# Editing an antibody against a bacterial ABM domain protein

The target is an ABM domain-containing protein from bacteria, and the binder is an antibody Fv.

Target sequence: MKTVVVRYQVKPEAASQNEELIRQVFVQLERERPAGLHYQVFRLQDGLGFLHVASSRGDGPQANPLTTLDAFRNFVANIKERCTEPPQTTLVQLIGKYDGLG

Starting design: VH: EVQLVESGGGLVQPGGSLRLSCAASGLPNYFVIESWVRQAPGKGLEWVSVFWFASFTKNADSVKGRFTISRDNSKNTLYLQMNSLRAEDTAVYYCARDDLFDFRVVWGQGTTVTVSS VL: DIQMTQSPSSLSASVGDRVTITCRASQSIYTDRNWYQQKPGKAPKLLIYATSNRYSGVPSRFSGSGSGTDFTLTISSLQPEDFAIYYCQEIDFRNLKITFGPGTKVDIK

The predicted pose of the binder on its target:
């Protein structure tokens, strides 16, 4: 399993559009429910930063189900125009997970 | 810095086959557009084949059914298998990589394919 | 059907001149639109990405702009090293297609 963290910042005038494009990705995910993906996106408190955390199984003909989604392709299509600078992508290793929300 | 190096070009007769290679330095990345672009002598740039996001391949109509793009992730190498070659396939073949999330765009220096009797 | 046009097909200009090259692209909104420079015997080099962003290391005399289906490359003060062929490009993320314009040859007198 591979986990990738992507962080970027968007132009102020693009922030609402960027969030809406991401919401459509999650609408499609909830409808199609592809296996082998854990995906979270956070809008940072400054309203301009975004953080994506994606985990997928890296051992098949499809490494990441996100790329099969029309909504994801819509999201990435203009990302260079929306960003103030290139995103930072980091491979990470899961050290621990606790899911105890009551 | 990522570098791309093409190889496998040469002189081949019509109807023959060649496999082009594009070796990449650096670590693999999944959110890339990897492509083959050719340029016939004195002509413009023509997109030939593309590997989208490590998931999808697509060929231009002019090479559909004859060319196949593929990748060997263990060697970080992109391939173009060219079958049933024709004189009009004579060109310099470039590989290119567009990294959508770091905005880097890299081209190789090209490899020459000549299809002639 | 996406067919990019590019004008002019060729031009000659003096050092210091302002040069403008225009492409007409598809109506699609899920696209990136780029400009490349190619010198004889060399691979293309990216100048402008996402319509108006200068690629790293590209001189400030190069700029891009556009709206709708039209986008332009401008060289504000032509230099002798700008002799090249210039190509526009469109990457269509919805239809999974890459298209190049036919090119503009710039000769410097």
């Amino acid at each position: 399993m591979k986990t990738v963290v992507v962080r970027y910042q968007v132009k102020p005038e693009a922030a609402s559009q960027n969030e809406e494009l991401i919401r459509q990705v999650f609408v499609q995910l909830e409808r199609e429910r592809p296996a082998g993906l854990h995906y979270q996106v956070f809008r940072l408190q400054d309203g301009l930063g975004f953080l994506h955390v994606a985990s997928s199984r890296g051992d098949g003909p499809q490494a990441n189900p996100l790329t099969t989604l029309d909504a994801f392709r819509n999201f990435v299509a203009n990302i260079k125009e929306r960003c103030t600078e290139p995103p930072q992508t980091t491979l990470v290793q899961l050290i621990g997970k606790y899911d105890g929300l009551g | 810095e990522v570098q791309l190096v093409e190889s496998g070009g040469g002189l081949v007769q019509p109807g023959g086959s060649l496999r082009l290679s594009c070796a990449a330095s650096g670590l693999p990345n999944y959110f890339v557009i990897e492509s083959w672009v050719r340029q016939a002598p004195g002509k413009g740039l023509e997109w030939v084949s593309v590997f989208w996001f490590a998931s999808f391949t697509k060929n231009a109509d002019s090479v559909k059914g004859r060319f196949t793009i593929s990748r060997d992730n263990s060697k970080n190498t992109l391939y173009l298998q060219m079958n049933s070659l024709r004189a009009e396939d004579t060109a310099v073949y470039y590989c290119a990589r567009d990294d959508l999330f770091d905005f880097r765009v890299v081209w190789g220096q090209g490899t020459t394919v000549t299809v002639s009797s | 059907d996406i067919q990019m046009t590019q004008s002019p097909s060729s031009l000659s200009a003096s050092v210091g001149d302002r040069v403008t090259i225009t492409c007409r692209a598809s109506q699609s909104i899920y696209t990136d639109r780029n400009w490349y420079q190619q010198k004889p015997g060399k691979a293309p080099k990216l100048l402008i990405y996402a319509t108006s962003n200068r690629y790293s290391g590209v001189p400030s005399r190069f700029s891009g702009s556009g709206s709708g289906t039209d986008f332009t490359l401008t060289i504000s003060s032509l230099q002798p090293e700008d002799f090249a062929i210039y190509y526009c490009q469109e990457i269509d993320f919805r239809n999974l297609k890459i298209t190049f314009g036919p090119g503009t040859k710039v000769d410097i007198k």

Residues are numbered sequentially along each chain. The site is largely helical, running from around target P61 through F72, R73 and V76 to K80, then into a loop carrying C83, E85, P86 and P87. All structures and binding effects here are computed estimates that experiments would have to confirm.

## Heavy-chain CDR3 and the region around target K80

The starting design is the initial running best. Its heavy-chain F103 rests against target K80, C83, P86 and P87, and its light-chain Y49 lies along target K80. Combining heavy-chain F103I with light-chain Y49L is predicted to be damaging. The complex cannot be modelled reliably, so there are no new contacts to interpret.

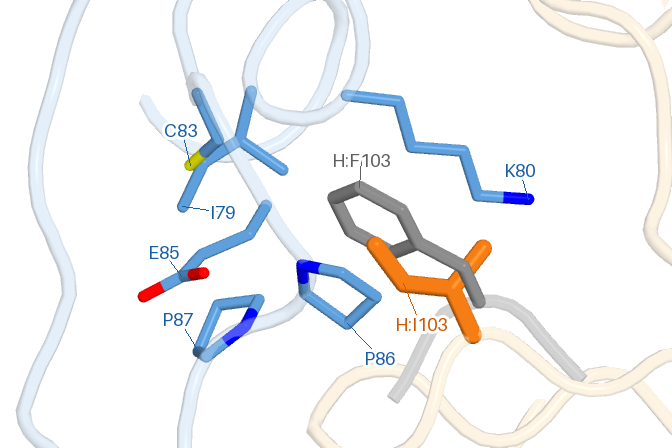
Heavy-chain F103I is laid onto the earlier pose beside target I79, K80, C83, E85, P86 and P87, with the old side chain gray, the new one orange and the target blue. Each close-up shows one of several predicted models, with close polar atoms joined by dashes; a bond that most other predictions lack is treated as absent in the text.

The next design pairs heavy-chain F103I with heavy-chain Y30R, replacing a tyrosine that only grazes target K2. Computed binding goes down. The antibody's placement is again uncertain.

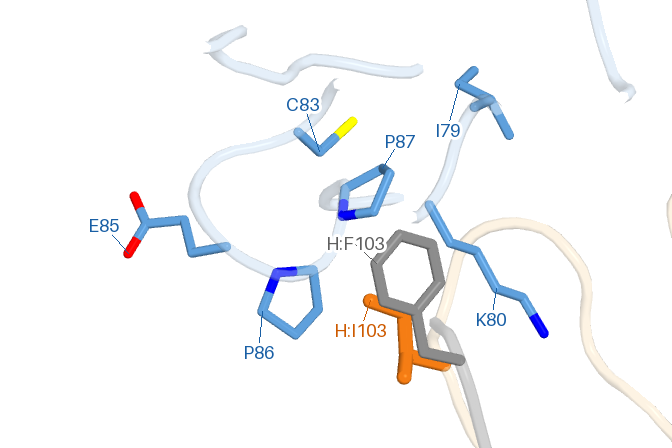
Heavy-chain F103I is shown with target I79, K80, C83 and E85 to P87.

Heavy-chain F103I is then made alone, removing the ring that meets target K80 and the proline-bearing loop. This design is inferior by the score and has no dependable pose. The edit is therefore harmful by itself in the predictions, leaving its two earlier partners unjudged. Aromatic rings stack well on prolines, and the smaller, branched isoleucine probably cannot cover the same surface.

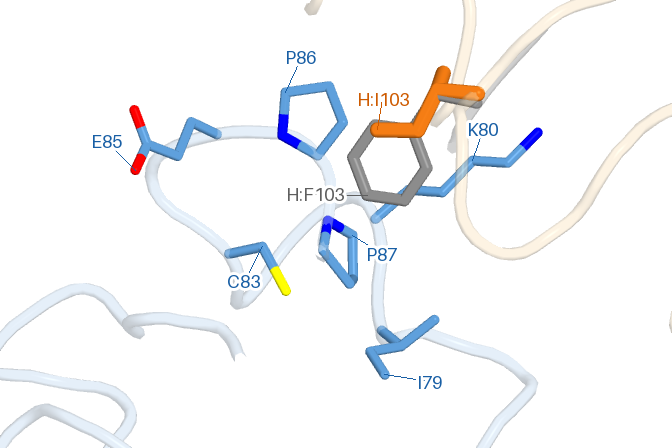
Heavy-chain F103I is overlaid on the earlier pose near target K80, C83, P86 and P87.

Still working from the start, a design combines heavy-chain S55A, L100I and V105Y. S55 hydrogen-bonds to target T67, L100 brushes target V76, I79 and K80, and V105 just reaches target K80. The combination is predicted to be advantageous and becomes the running best.

Heavy-chain Y105 now lies against target K80 and hydrogen-bonds to it, while heavy-chain I100 settles on target V76. Heavy-chain A55 loses the hydrogen bond and only skims target P61 and T67. Elsewhere, heavy-chain Y30 gains a hydrogen bond to the backbone of target G60. The longer reach of heavy-chain Y105 may help, but this design cannot separate the three edits.

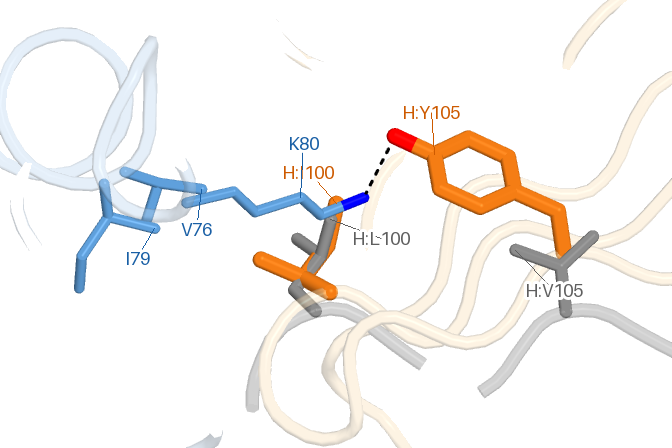
Heavy-chain L100I and V105Y appear with target V76, I79 and K80.

Heavy-chain Y105G removes both the ring and the hydroxyl that meet target K80. Computed binding falls, and no reliable pose emerges. This suggests that the tyrosine matters, although glycine could also loosen the loop's backbone.

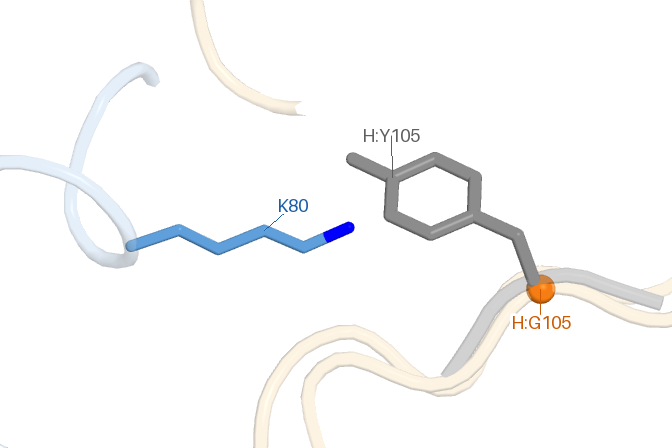
Heavy-chain Y105G is shown beside target K80.

Light-chain Y49E puts an acid in place of the framework tyrosine lying along target K80. By the score, the result is inferior to the running best. The glutamate keeps the packing and adds a salt bridge to target K80, whose backbone gains a hydrogen bond from light-chain N53. However, heavy-chain Y105 loses its hold on that lysine, and heavy-chain F101 leaves target V76. The charge pair apparently fails to repay the disruption around it.

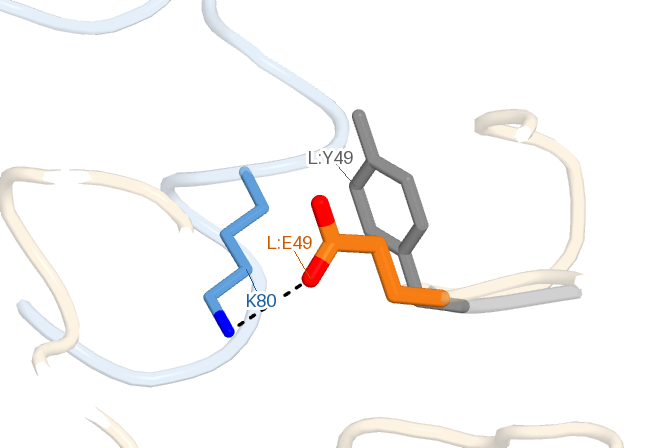
Light-chain Y49E is shown beside target K80.

## The rim near target P61, T67 and E81

Heavy-chain Y30V comes together with light-chain T31S. The tyrosine touches target G60 and hydrogen-bonds to its backbone, while the threonine now only grazes target A77 and N78. Computed binding goes up, and both edits join the running best. Heavy-chain V30 nestles against target P61 and T67, while light-chain S31 keeps the same faint contacts. Heavy-chain A55 and F101 gain packing on target T67 and F72, respectively. A compact valine may let the heavy chain sit closer, though neither edit is tested alone.

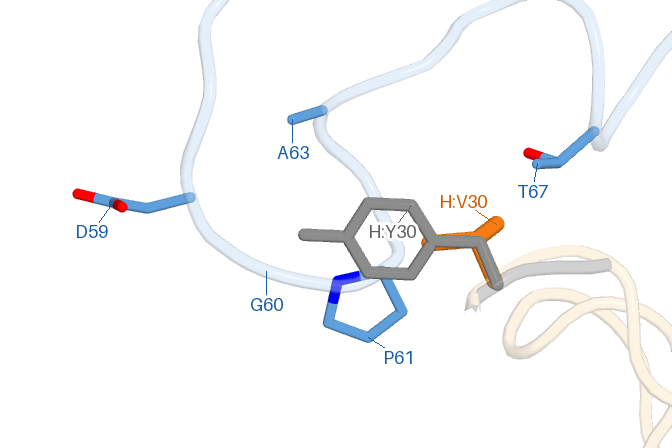
Heavy-chain Y30V is drawn with target D59, G60, P61, A63 and T67.

Heavy-chain F56S replaces a ring that leans on target T68. The design is superior by the score and is carried forward. The serine makes no lasting contact, and heavy-chain A55 loses its packing on target T67, so the contacts do not explain the gain.

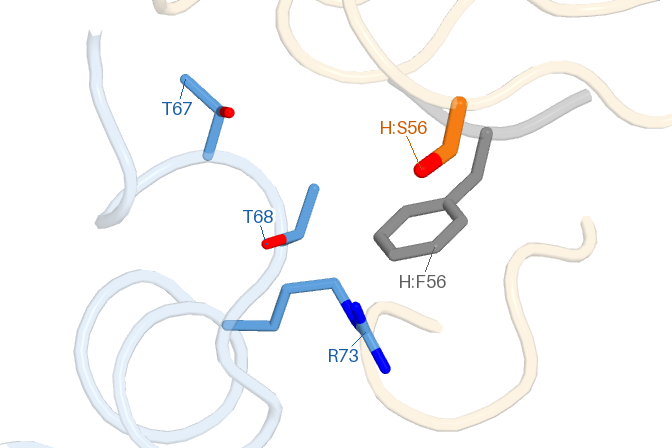
Heavy-chain F56S is shown near target T67, T68 and R73.

Light-chain T51V swaps a hydroxyl for a methyl at a position that scarcely reaches target E81. The edit is predicted to be tolerated, with no clear gain, and is not kept. Valine does rest against target E81, but a small nonpolar contact with an acidic residue probably adds little.

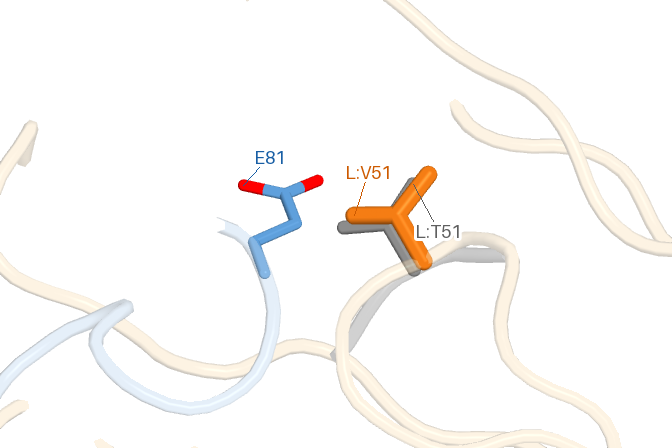
Light-chain T51V is shown beside target E81.

## The surface around target F72, R73 and V76

Heavy-chain F101Y adds a hydroxyl to a ring seated among target F72, V76 and I79. Computed binding goes down. The tyrosine keeps target I79 but trades the other two for target V6. Heavy-chain V30 also loses target P61, and heavy-chain F31 loses target L66. This greasy patch likely accommodates a polar hydroxyl poorly, shifting the ring.

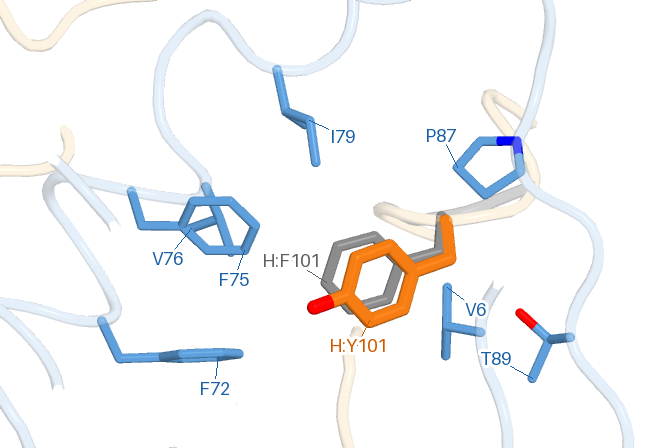
Heavy-chain F101Y appears among target V6, F72, F75, V76, I79, P87 and T89.

Heavy-chain S56D and light-chain S31D introduce two acids. The first serine has no stable partner, and the second brushes target A77 and N78. Together the edits are predicted to be damaging. Heavy-chain D56 forms a salt bridge with target R73, but heavy-chain F53 and light-chain F93 lose their contacts with that arginine. Light-chain D31 only skims target N78. The bridge may draw the arginine away from its aromatic neighbours, although either edit could be responsible.

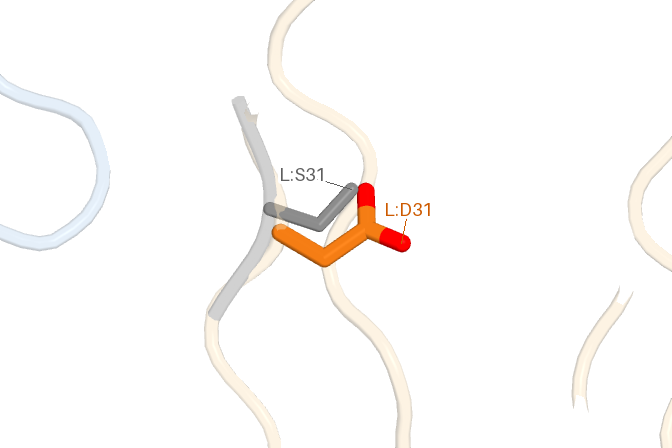
Light-chain S31D is shown with no target residue close enough to draw.

Heavy-chain F53L replaces a ring spanning target T67, R73 and V76. Computed binding is about level, so the running best stands. Leucine retains target T67 and R73 and adds a backbone hydrogen bond to the threonine. Heavy-chain A55 gains target T67 and T68, while heavy-chain F31 loses target L66. The gains and losses plausibly cancel.

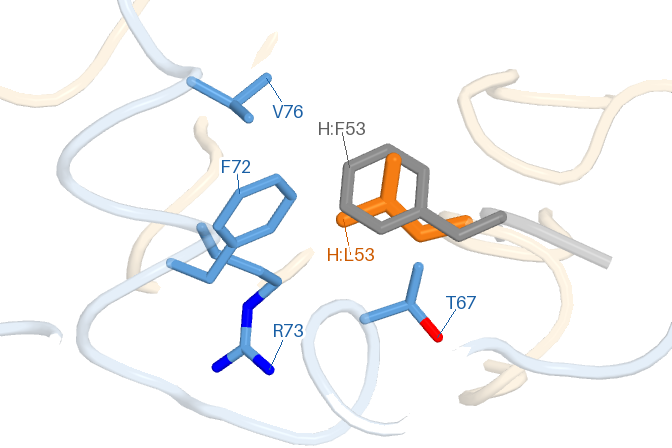
Heavy-chain F53L is drawn with target T67, F72, R73 and V76.

Heavy-chain F31L shrinks a side chain covering target L66, T67 and F72. It is predicted to be tolerated but brings no benefit and is not kept. Leucine holds only target F72. Heavy-chain F101 exchanges target V76 for V6, and heavy-chain F103 gains target E85, so neighbouring adjustments may compensate.

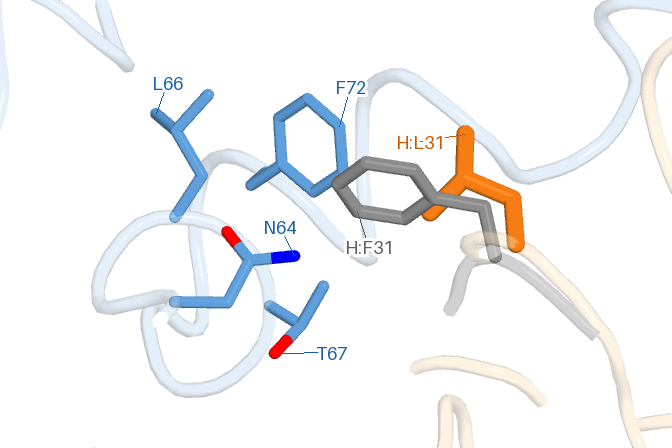
Heavy-chain F31L appears with target N64, L66, T67 and F72.

Heavy-chain F31I replaces the same ring, over the same three target residues, with a side chain branched nearer the backbone. The design is roughly equal by the score, and phenylalanine stays. Isoleucine also retains only target F72. Heavy-chain I100 and F103 gain target K80 and E85, respectively, while heavy-chain A54 and F101 lose target P61 and V76. Both replacements suggest that a hydrophobic contact with target F72 suffices here.

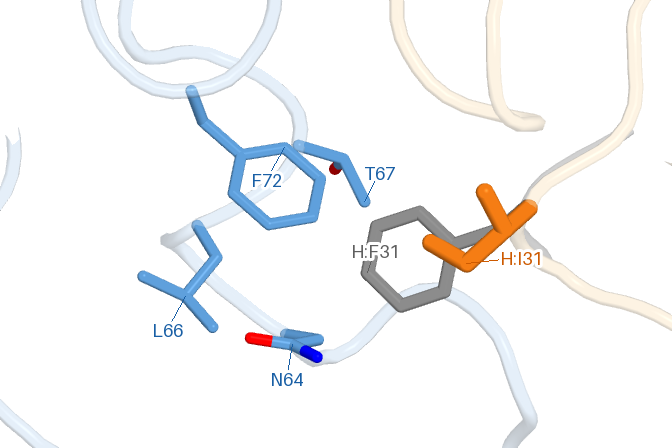
Heavy-chain F31I appears with target N64, L66, T67 and F72.

Heavy-chain W52F trims a tryptophan that has no consistent contact with the target. Computed binding rises, making this the running best. The phenylalanine only grazes target R73, but heavy-chain F53, A55 and F103 gain packing on target F72, T67 and E85, respectively. The benefit is probably indirect, with the smaller ring letting other residues settle.

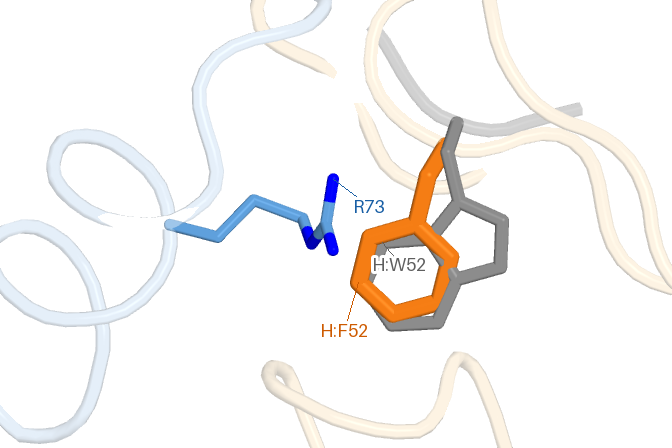
Heavy-chain W52F is shown beside target R73.

## The whole interface

The best design overall carries heavy-chain Y30V, W52F, S55A, F56S, L100I and V105Y, plus light-chain T31S. It is far superior to the start by the score, and its interface is predicted with confidence.

Final design: VH: EVQLVESGGGLVQPGGSLRLSCAASGLPNVFVIESWVRQAPGKGLEWVSVFFFAASTKNADSVKGRFTISRDNSKNTLYLQMNSLRAEDTAVYYCARDDIFDFRYVWGQGTTVTVSS VL: DIQMTQSPSSLSASVGDRVTITCRASQSIYSDRNWYQQKPGKAPKLLIYATSNRYSGVPSRFSGSGSGTDFTLTISSLQPEDFAIYYCQEIDFRNLKITFGPGTKVDIK

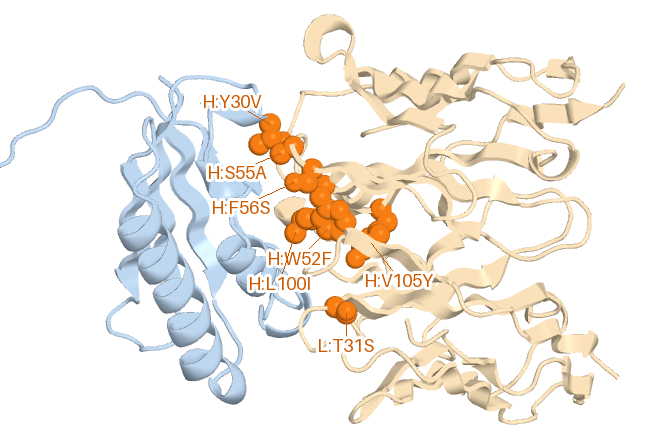
The whole final complex shows the target in pale blue and the binder in pale orange, with side chains that differ from the start as orange spheres.

The predictions favor surrounding target K80 with a salt bridge from heavy-chain D98 and the rings of heavy-chain F103, heavy-chain Y105 and light-chain Y49. Heavy-chain F103 also covers the target's proline-bearing loop. Target F72, V76 and I79 suit nonpolar partners: phenylalanine is preferred to tyrosine at heavy-chain 101, while heavy-chain 31 and 53 also accept leucine. Light-chain CDR1 hydrogen-bonds to target N78, and light-chain CDR3 holds target R73.

Near target T67 and R73, the predictions favor less bulk at heavy-chain 52 and 56, and possibly at 30. They argue against stripping the rings from heavy-chain 103 or 105, adding a hydroxyl to the nonpolar patch, or introducing salt bridges at the expense of existing packing around target K80 and R73.